# Interface mutations in a nanobody designed against HypA

Target, the hydrogenase maturation factor HypA: MHELSIVASLFEILEAKARENQATKIVGVRLRVGKLAGVVPEFLQTAFDSYKQDTIAAEARLEIEEVPLKMRCRKCAAEIEKEDFVLVCPSCGSTDLELLEGMELLLDKIDLEV

Starting nanobody (VHH): QVQLVESGGGLVQAGGSLRLSCAASGRTSSILAMGWFRQAQGKEREFVATISGSRGSTYYTNSVKGRFTISRDDATNTVYLQMNSLKPEDTAIYYCAALVPTGGGITEPGSLKTYWGQGTQVTVSS

Predicted structure:
Amino acid sequence: MHELSIVASLFEILEAKARENQATKIVGVRLRVGKLAGVVPEFLQTAFDSYKQDTIAAEARLEIEEVPLKMRCRKCAAEIEKEDFVLVCPSCGSTDLELLEGMELLLDKIDLEV
Amino acid sequence: QVQLVESGGGLVQAGGSLRLSCAASGRTSSILAMGWFRQAQGKEREFVATISGSRGSTYYTNSVKGRFTISRDDATNTVYLQMNSLKPEDTAIYYCAALVPTGGGITEPGSLKTYWGQGTQVTVSS
Repeated sequence: MHELSIVASLFEILEAKARENQATKIVGVRLRVGKLAGVVPEFLQTAFDSYKQDTIAAEARLEIEEVPLKMRCRKCAAEIEKEDFVLVCPSCGSTDLELLEGMELLLDKIDLEV
Repeated sequence: QVQLVESGGGLVQAGGSLRLSCAASGRTSSILAMGWFRQAQGKEREFVATISGSRGSTYYTNSVKGRFTISRDDATNTVYLQMNSLKPEDTAIYYCAALVPTGGGITEPGSLKTYWGQGTQVTVSS
């Protein structure tokens, strides 16, 4: 998972959205990035700042929201917000866990000038 | 893709010890947690022990606390189960499991998947 590669994919989306809306400039971009997304936010920021040069987004600010880990036990409904994963619910011992948050790598918002 | 290979099972007298190993290969850097489950004949697979991939937090089922110890060697991507003071009721096939995130992208959510090993037989005679 290479931050430059992620940014290249992001810019394909950004440019398509700008064309759809007849935008003259992209001024803001917000990403939601989960703790387990395999991405270093600082490196992602650096890659974005480099890639945006000489594009419609040259003056854009990237905002990264880090999303914490959250799981739920399907058996006892306990929510688990520990900084560490385990295979079982610490409350009831069930292995029936679902991820609620923590793996996002999502484009949340684009601010455009028309 | 993660593959898990167990070893170290066998026949042992009650009160004896065995050490199980589970070697992980493939995309091992994404493993969130590993653990051991067991299945005795005619019973459902049950949890034994788990260790987290990040902080090494451990959890055990009550019947093995104080007798079994799970540990991890990050250099070799191997998890161990040291089983001491073995009892006939510990007789089972022991399975290694790994919890791994899969998928995810700019427009796609990720999910969790559990990978299982083939199992190794532990038989404790009285």

Residues are numbered sequentially along each chain, not by an antibody scheme. None of these binders was made or assayed; all structures and outcomes were computed.

The site combined a HypA loop region, carrying acidic E83 and D84 and hydrophobic F85 to V88, with a largely nonpolar surface around helix residue I13 and strand residue L105. In the starting model, the binder's CDR1, CDR2 and framework engaged the loop region, while CDR3 reached target I13, L99, M103 and L105. Each variant was built on the running best and compared with it, and only improvements were carried forward.

## 1. P101E and T102V

With P101E and T102V, the binder was predicted to hold the target about as firmly. Both positions loosened their contact with target M103, which binder L32 picked up. Binder I106 lost its packing and backbone hydrogen bond with target L105 but reached S9, so gains may have offset losses.

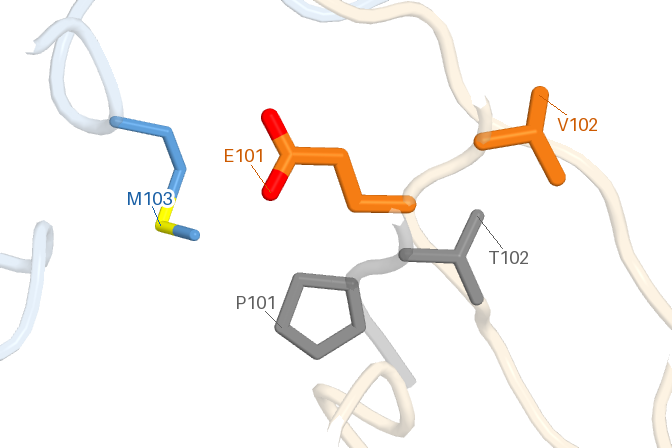
P101E and T102V near target M103, with old side chains gray, new ones orange and target residues blue. These views use one predicted model apiece and draw its polar contacts as dashes; some don't hold up in repeat predictions, and the text doesn't count them.

## 2. A33L and I106Y

For variant A33L/I106Y, predicted affinity was lower than for the running best. Binder A33 had rested against target V86, and binder I106 against target I13 and L105. The variant could not be placed reliably, leaving the cause unresolved.

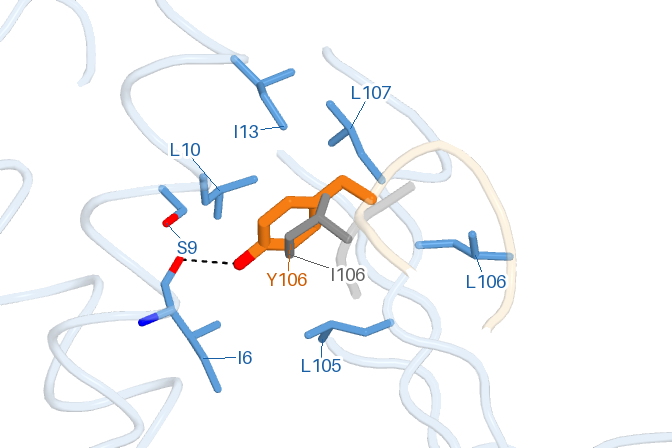
I106Y with target I6, S9, L10, I13 and L105 to L107.

## 3. G35N and I106V

The G35N/I106V variant, modelled with the target, appeared to be a weaker binder. Asparagine added a side chain where binder G35 had grazed target L87, and valine shortened the one facing target I13 and L105. No dependable binding geometry emerged to show which mattered.

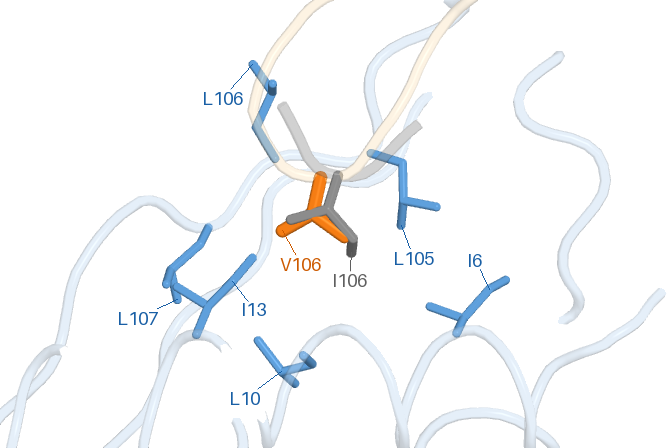
I106V with target I6, L10, I13 and L105 to L107.

## 4. Y59R and L112Q

With Y59R and L112Q, the binder was expected to hold the target less firmly. Binder Y59 had lain against target V86 and P90, and binder L112 against target L99. More polar replacements may have suited these nonpolar partners poorly, but the new complex was too uncertain to confirm this.

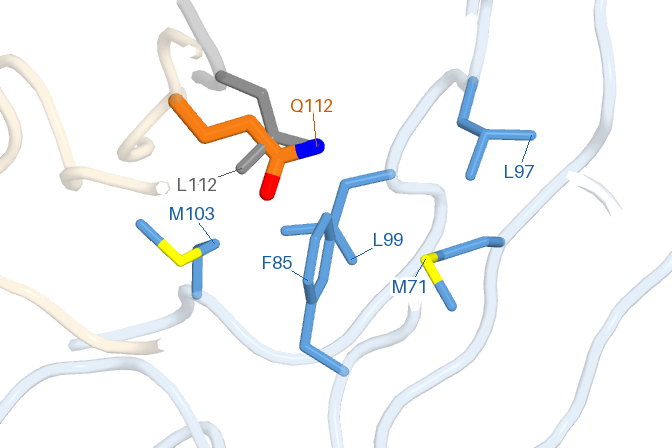
L112Q with target M71, F85, L97, L99 and M103.

## 5. G105D and S111H

Variant G105D/S111H had a computed affinity similar to that of the running best. Both positions remained peripheral, the aspartate brushing target S9 and L105 and the histidine target M103. Binder R55 lost its salt bridge to target E83, and binder I106 its backbone hydrogen bond to target L105, without evident net cost.

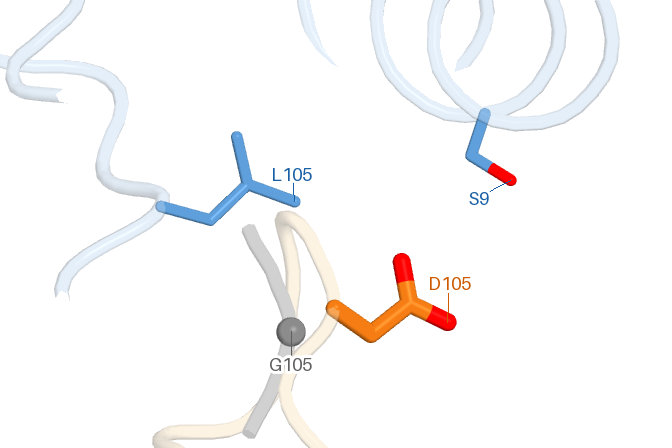
G105D beside target S9 and L105.

## 6. P101R and L112V

In the modelled complex, the P101R/L112V variant seemed a stronger binder, and it became the running best. Arginine kept proline's contact with target M103 and added a hydrogen bond to its backbone, which proline cannot donate. Valine retained target L99 and also met E98. The new bond may have helped, although neither mutation was tried alone.

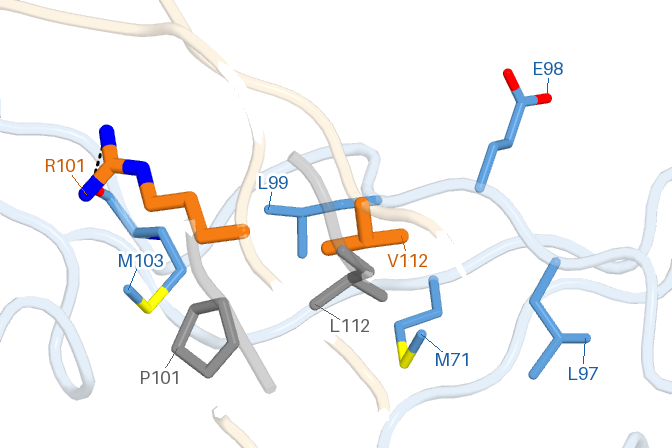
P101R and L112V with target M71, L97, E98, L99 and M103.

## 7. S57D and I106D

With S57D and I106D, the predicted hold on the target was essentially unchanged. Binder position 57 lost its hydrogen bond to target D84, and position 106 gave up its helix contacts and backbone bonds to target L105 and L107. New hydrogen bonds from binder R55 and T114 to target D84 and T95, respectively, only partly explained this tolerance.

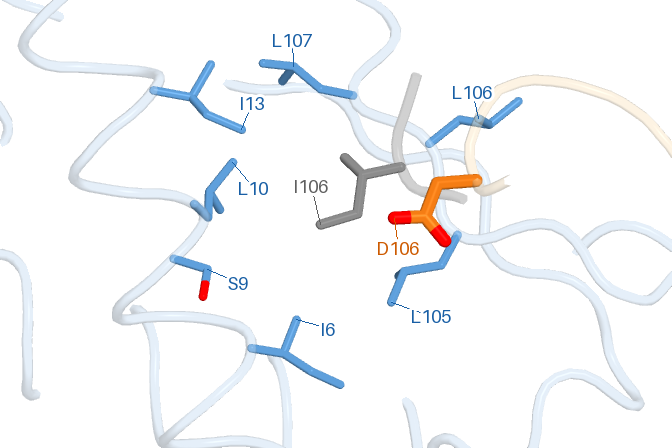
I106D with target I6, S9, L10, I13 and L105 to L107.

## 8. G53W and E108N

Predicted affinity for variant G53W/E108N exceeded that of the running best, and both mutations were kept. Binder position 53 made no persistent target contact before or after, and position 108 only skimmed target L106 in either form. The contacts did not explain the gain.

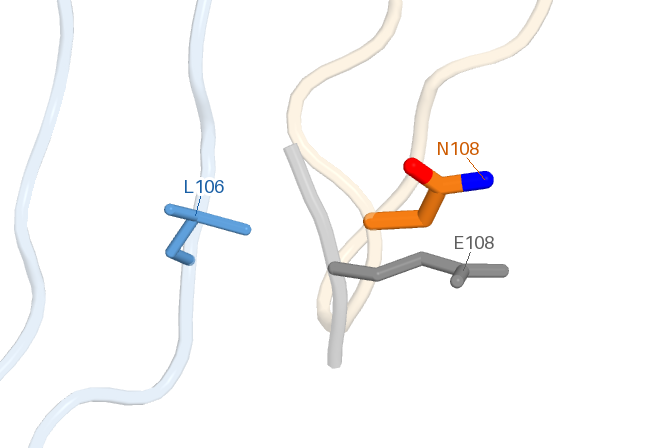
E108N beside target L106.

## 9. S52G and L99A

The S52G/L99A variant appeared to bind more strongly in the model and was carried forward. Glycine gave up serine's hydrogen bond to target D84, while alanine kept leucine's contacts with target F85 and L87. The binder shifted, bringing its L32, A33 and T50 against target L36, F85 and L87, respectively. Smaller side chains may have allowed a better fit around the loop.

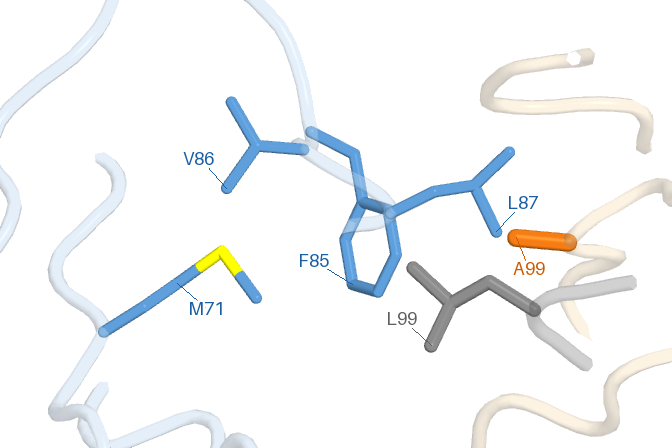
Binder L99A with target M71, F85, V86 and L87.

## 10. I106L and G110A

With I106L and G110A, the binder was computed to hold the target about as firmly as before. Leucine added target I6 and S9 to isoleucine's partners, and alanine settled against target M103, which glycine had scarcely reached. The wider contact brought no clear benefit, and neither mutation was retained here.

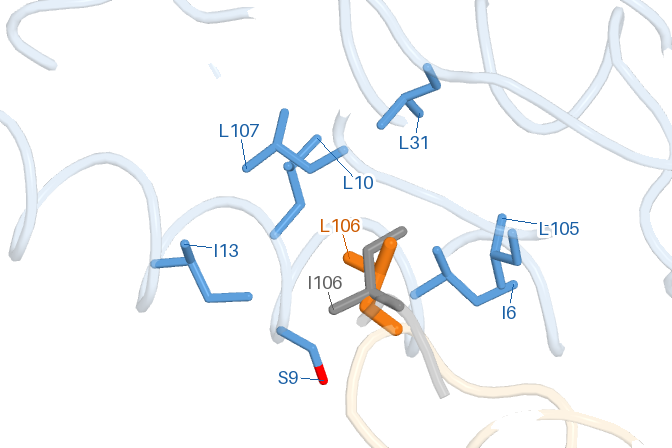
I106L with target I6, S9, L10, I13, L31, L105 and L107.

## 11. S30G, T102I, G110A and T114Y

Variant S30G/T102I/G110A/T114Y had higher predicted affinity than the running best and replaced it. Tyrosine lay against target F85 and L87, whereas threonine had only grazed L87. Binder A110 again met target M103, and binder positions 30 and 102 stayed off the interface. Aromatic packing on the hydrophobic loop was a plausible contributor, but was not isolated.

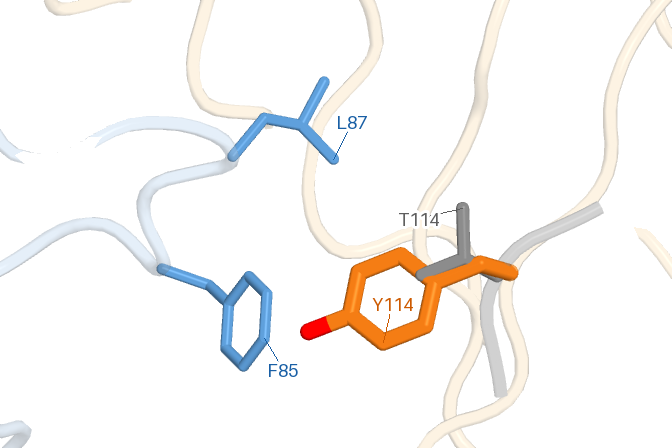
T114Y beside target F85 and L87.

## 12. L32F, G56D, G105L and Y114Q

Modelled with the target, the L32F/G56D/G105L/Y114Q variant seemed a far weaker binder. Binder L32 and Y114 had together covered target L36, F85 and L87, binder G56 had made a backbone hydrogen bond to target D84, and binder G105 had been peripheral. Disturbed packing or repulsion from D84 was conceivable, but the variant had no trustworthy placement.

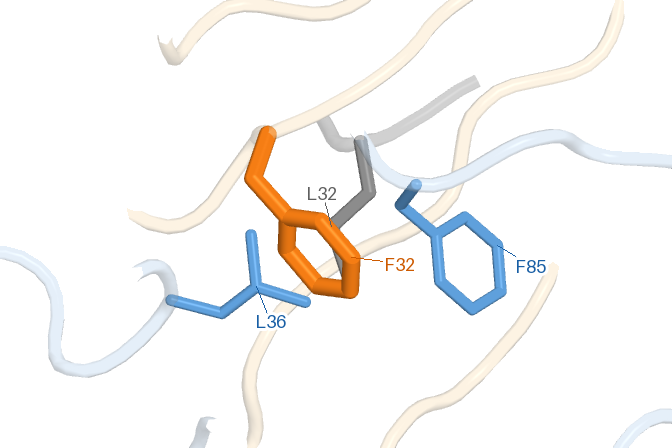
L32F beside target L36 and F85.

## 13. Y59N, I106W and T107R

With Y59N, I106W and T107R, the binder was predicted to hold the target more firmly, and all three were kept. Where isoleucine had contacted target I13 and L105, tryptophan also reached I6, S9, L10, L31 and L106, hydrogen bonding to S9 and the I6 backbone. Its large ring and polar NH appeared well suited to this mostly nonpolar surface. Arginine made firmer contact with target I13, while asparagine surrendered tyrosine's packing against target V86 and P90.

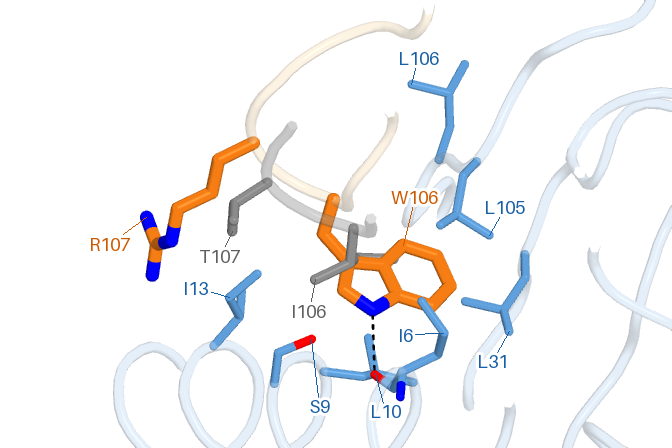
I106W and T107R with target I6, S9, L10, I13, L31, L105 and L106.

## 14. R101L and W106L

For variant R101L/W106L, computed affinity fell far below that of the running best. Binder L101 still contacted target A37 and M103 but lacked arginine's hydrogen bond, by then directed to the target L36 backbone. Binder L106 lost tryptophan's hydrogen bonds and its reach to target L31 and L106. Leucine's nonpolar contacts apparently could not replace these interactions.

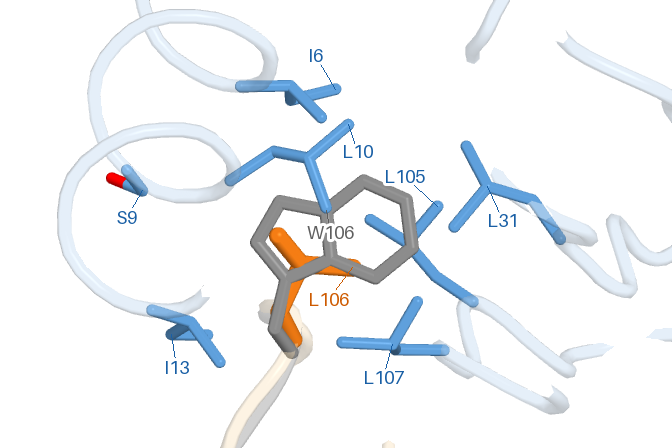
W106L with target I6, S9, L10, I13, L31, L105 and L107.

## 15. S54R and R107T

The modelled S54R/R107T variant seemed no different as a binder. Binder R54 kept the backbone bond to target D84 and gained a salt bridge to E83, but sat near the target's positively charged K35. Threonine loosened the contact with target I13. These effects may have cancelled.

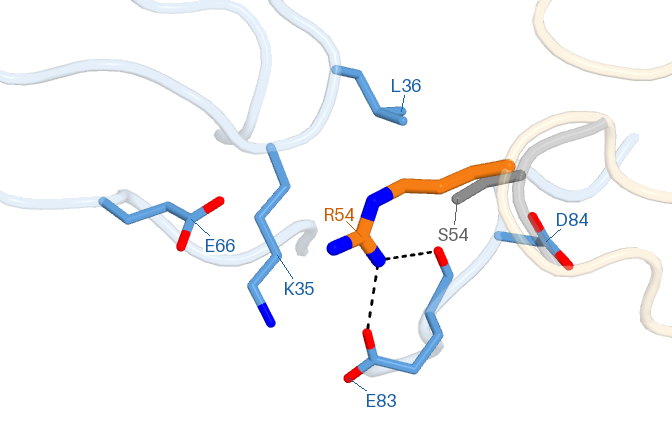
S54R with target K35, L36, E66, E83 and D84.

## 16. T50V and S57E

With T50V and S57E, the binder's predicted hold weakened. Valine kept target L87 but lost V88. Glutamate preserved the backbone hydrogen bond to target D84 but replaced serine's additional bond with a nearby like charge. Repulsion may have contributed, although S57D had been tolerated in an earlier background.

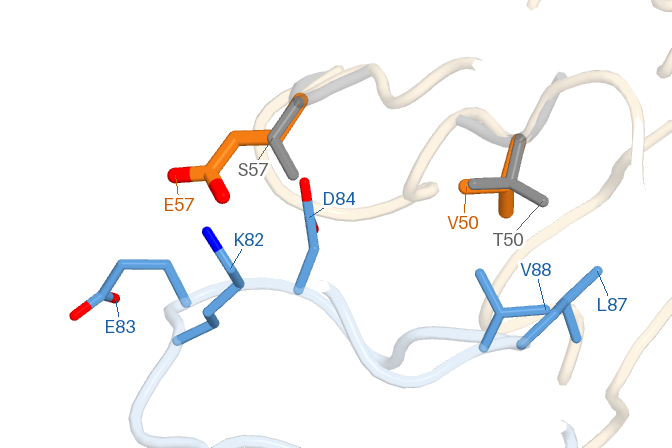
T50V and S57E with target K82, E83, D84, L87 and V88.

## 17. G104L and W106L

Variant G104L/W106L had lower expected affinity than the running best. Binder L104 made only glancing contact with target H2, A37 and L105. Removing tryptophan again cost the hydrogen bonds to target I6 and S9 and the contact with L31. A new salt bridge between binder R107 and target E12 apparently did not compensate.

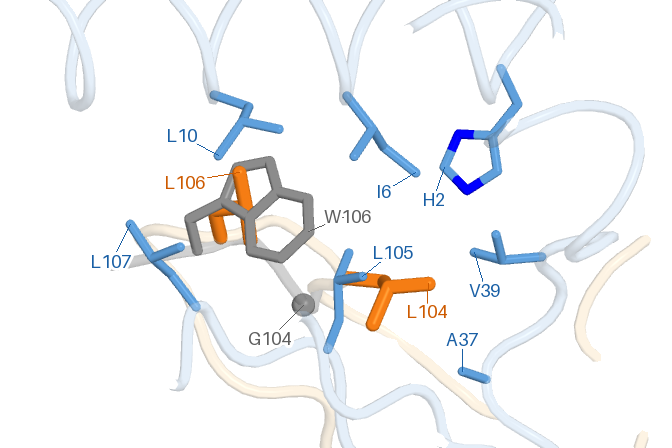
G104L and W106L with target H2, I6, L10, A37, V39, L105 and L107.

## 18. G35T and G52P

The G35T/G52P variant, modelled in the complex, appeared to be a much weaker binder. Threonine, like glycine, hardly met target L87, while proline lost the light contact with target D84 and F85. Binder T50 came away from target L87 and V88, and binder F47 from target G93, suggesting a disturbed fit along the loop.

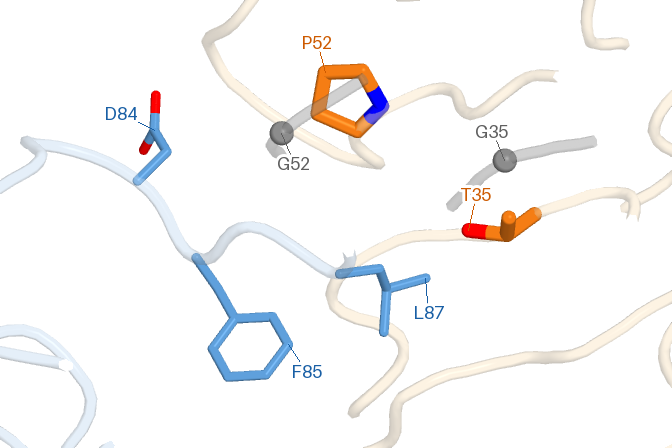
G35T and G52P with target D84, F85 and L87.

## 19. L32F and Y114I

With L32F and Y114I, the binder was predicted to hold the target far less firmly. Phenylalanine retained leucine's partners, target L36 and F85, whereas isoleucine lost target F85 and scarcely reached L87. This pointed to the missing tyrosine, although a penalty from L32F, also present in variant 12, could not be excluded.

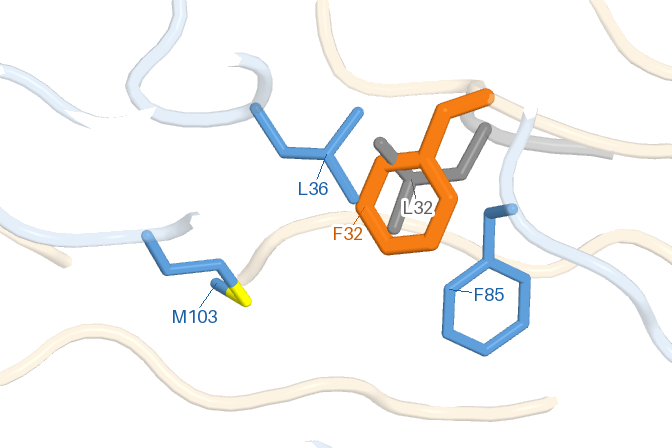
L32F with target L36, F85 and M103.

## Final design

Variant 13 was the overall best, with a confidently modelled interface and far stronger predicted binding than the start. It carried S30G, S52G, G53W, Y59N, L99A, P101R, T102I, I106W, T107R, E108N, G110A, L112V and T114Y.

Final sequence: QVQLVESGGGLVQAGGSLRLSCAASGRTSGILAMGWFRQAQGKEREFVATIGWSRGSTNYTNSVKGRFTISRDDATNTVYLQMNSLKPEDTAIYYCAAAVRIGGGWRNPASVKYYWGQGTQVTVSS

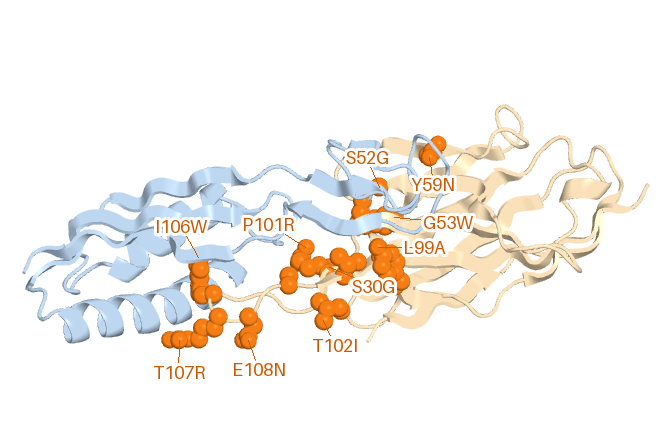
The final complex, with the target pale blue, the binder pale orange and side chains that differ from the start as orange spheres.

## What HypA wants from a binder

The predictions favored three large CDR3 side chains: tryptophan at 106, spanning the target's helix and strands while hydrogen bonding to I6 and S9; arginine at 101, lying against target M103 and bonding to the target backbone; and tyrosine at 114, covering target F85 and L87. Every variant that removed one fared worse, although each was introduced and replaced alongside other mutations. Hydrophobicity alone did not explain position 106, where variants with leucine or aspartate matched those with isoleucine.

Around the target loop, the favored binder had small residues at 33, 35, 52 and 99, leucine at 32, threonine at 50 and valine at 112, with framework F37 and F47 against target V88. Binder residues 54 to 57 held target D84 through backbone hydrogen bonds, supported by serine at 57, while binder R55 paired with target E83.

The predictions argued against enlarging binder G35, placing proline at 52, combining L32F with loss of Y114, or pairing T50V with glutamate at 57. Added contacts alone were a poor guide. The favored design combined nonpolar packing with hydrogen bonds in CDR3 and left room for the target loop.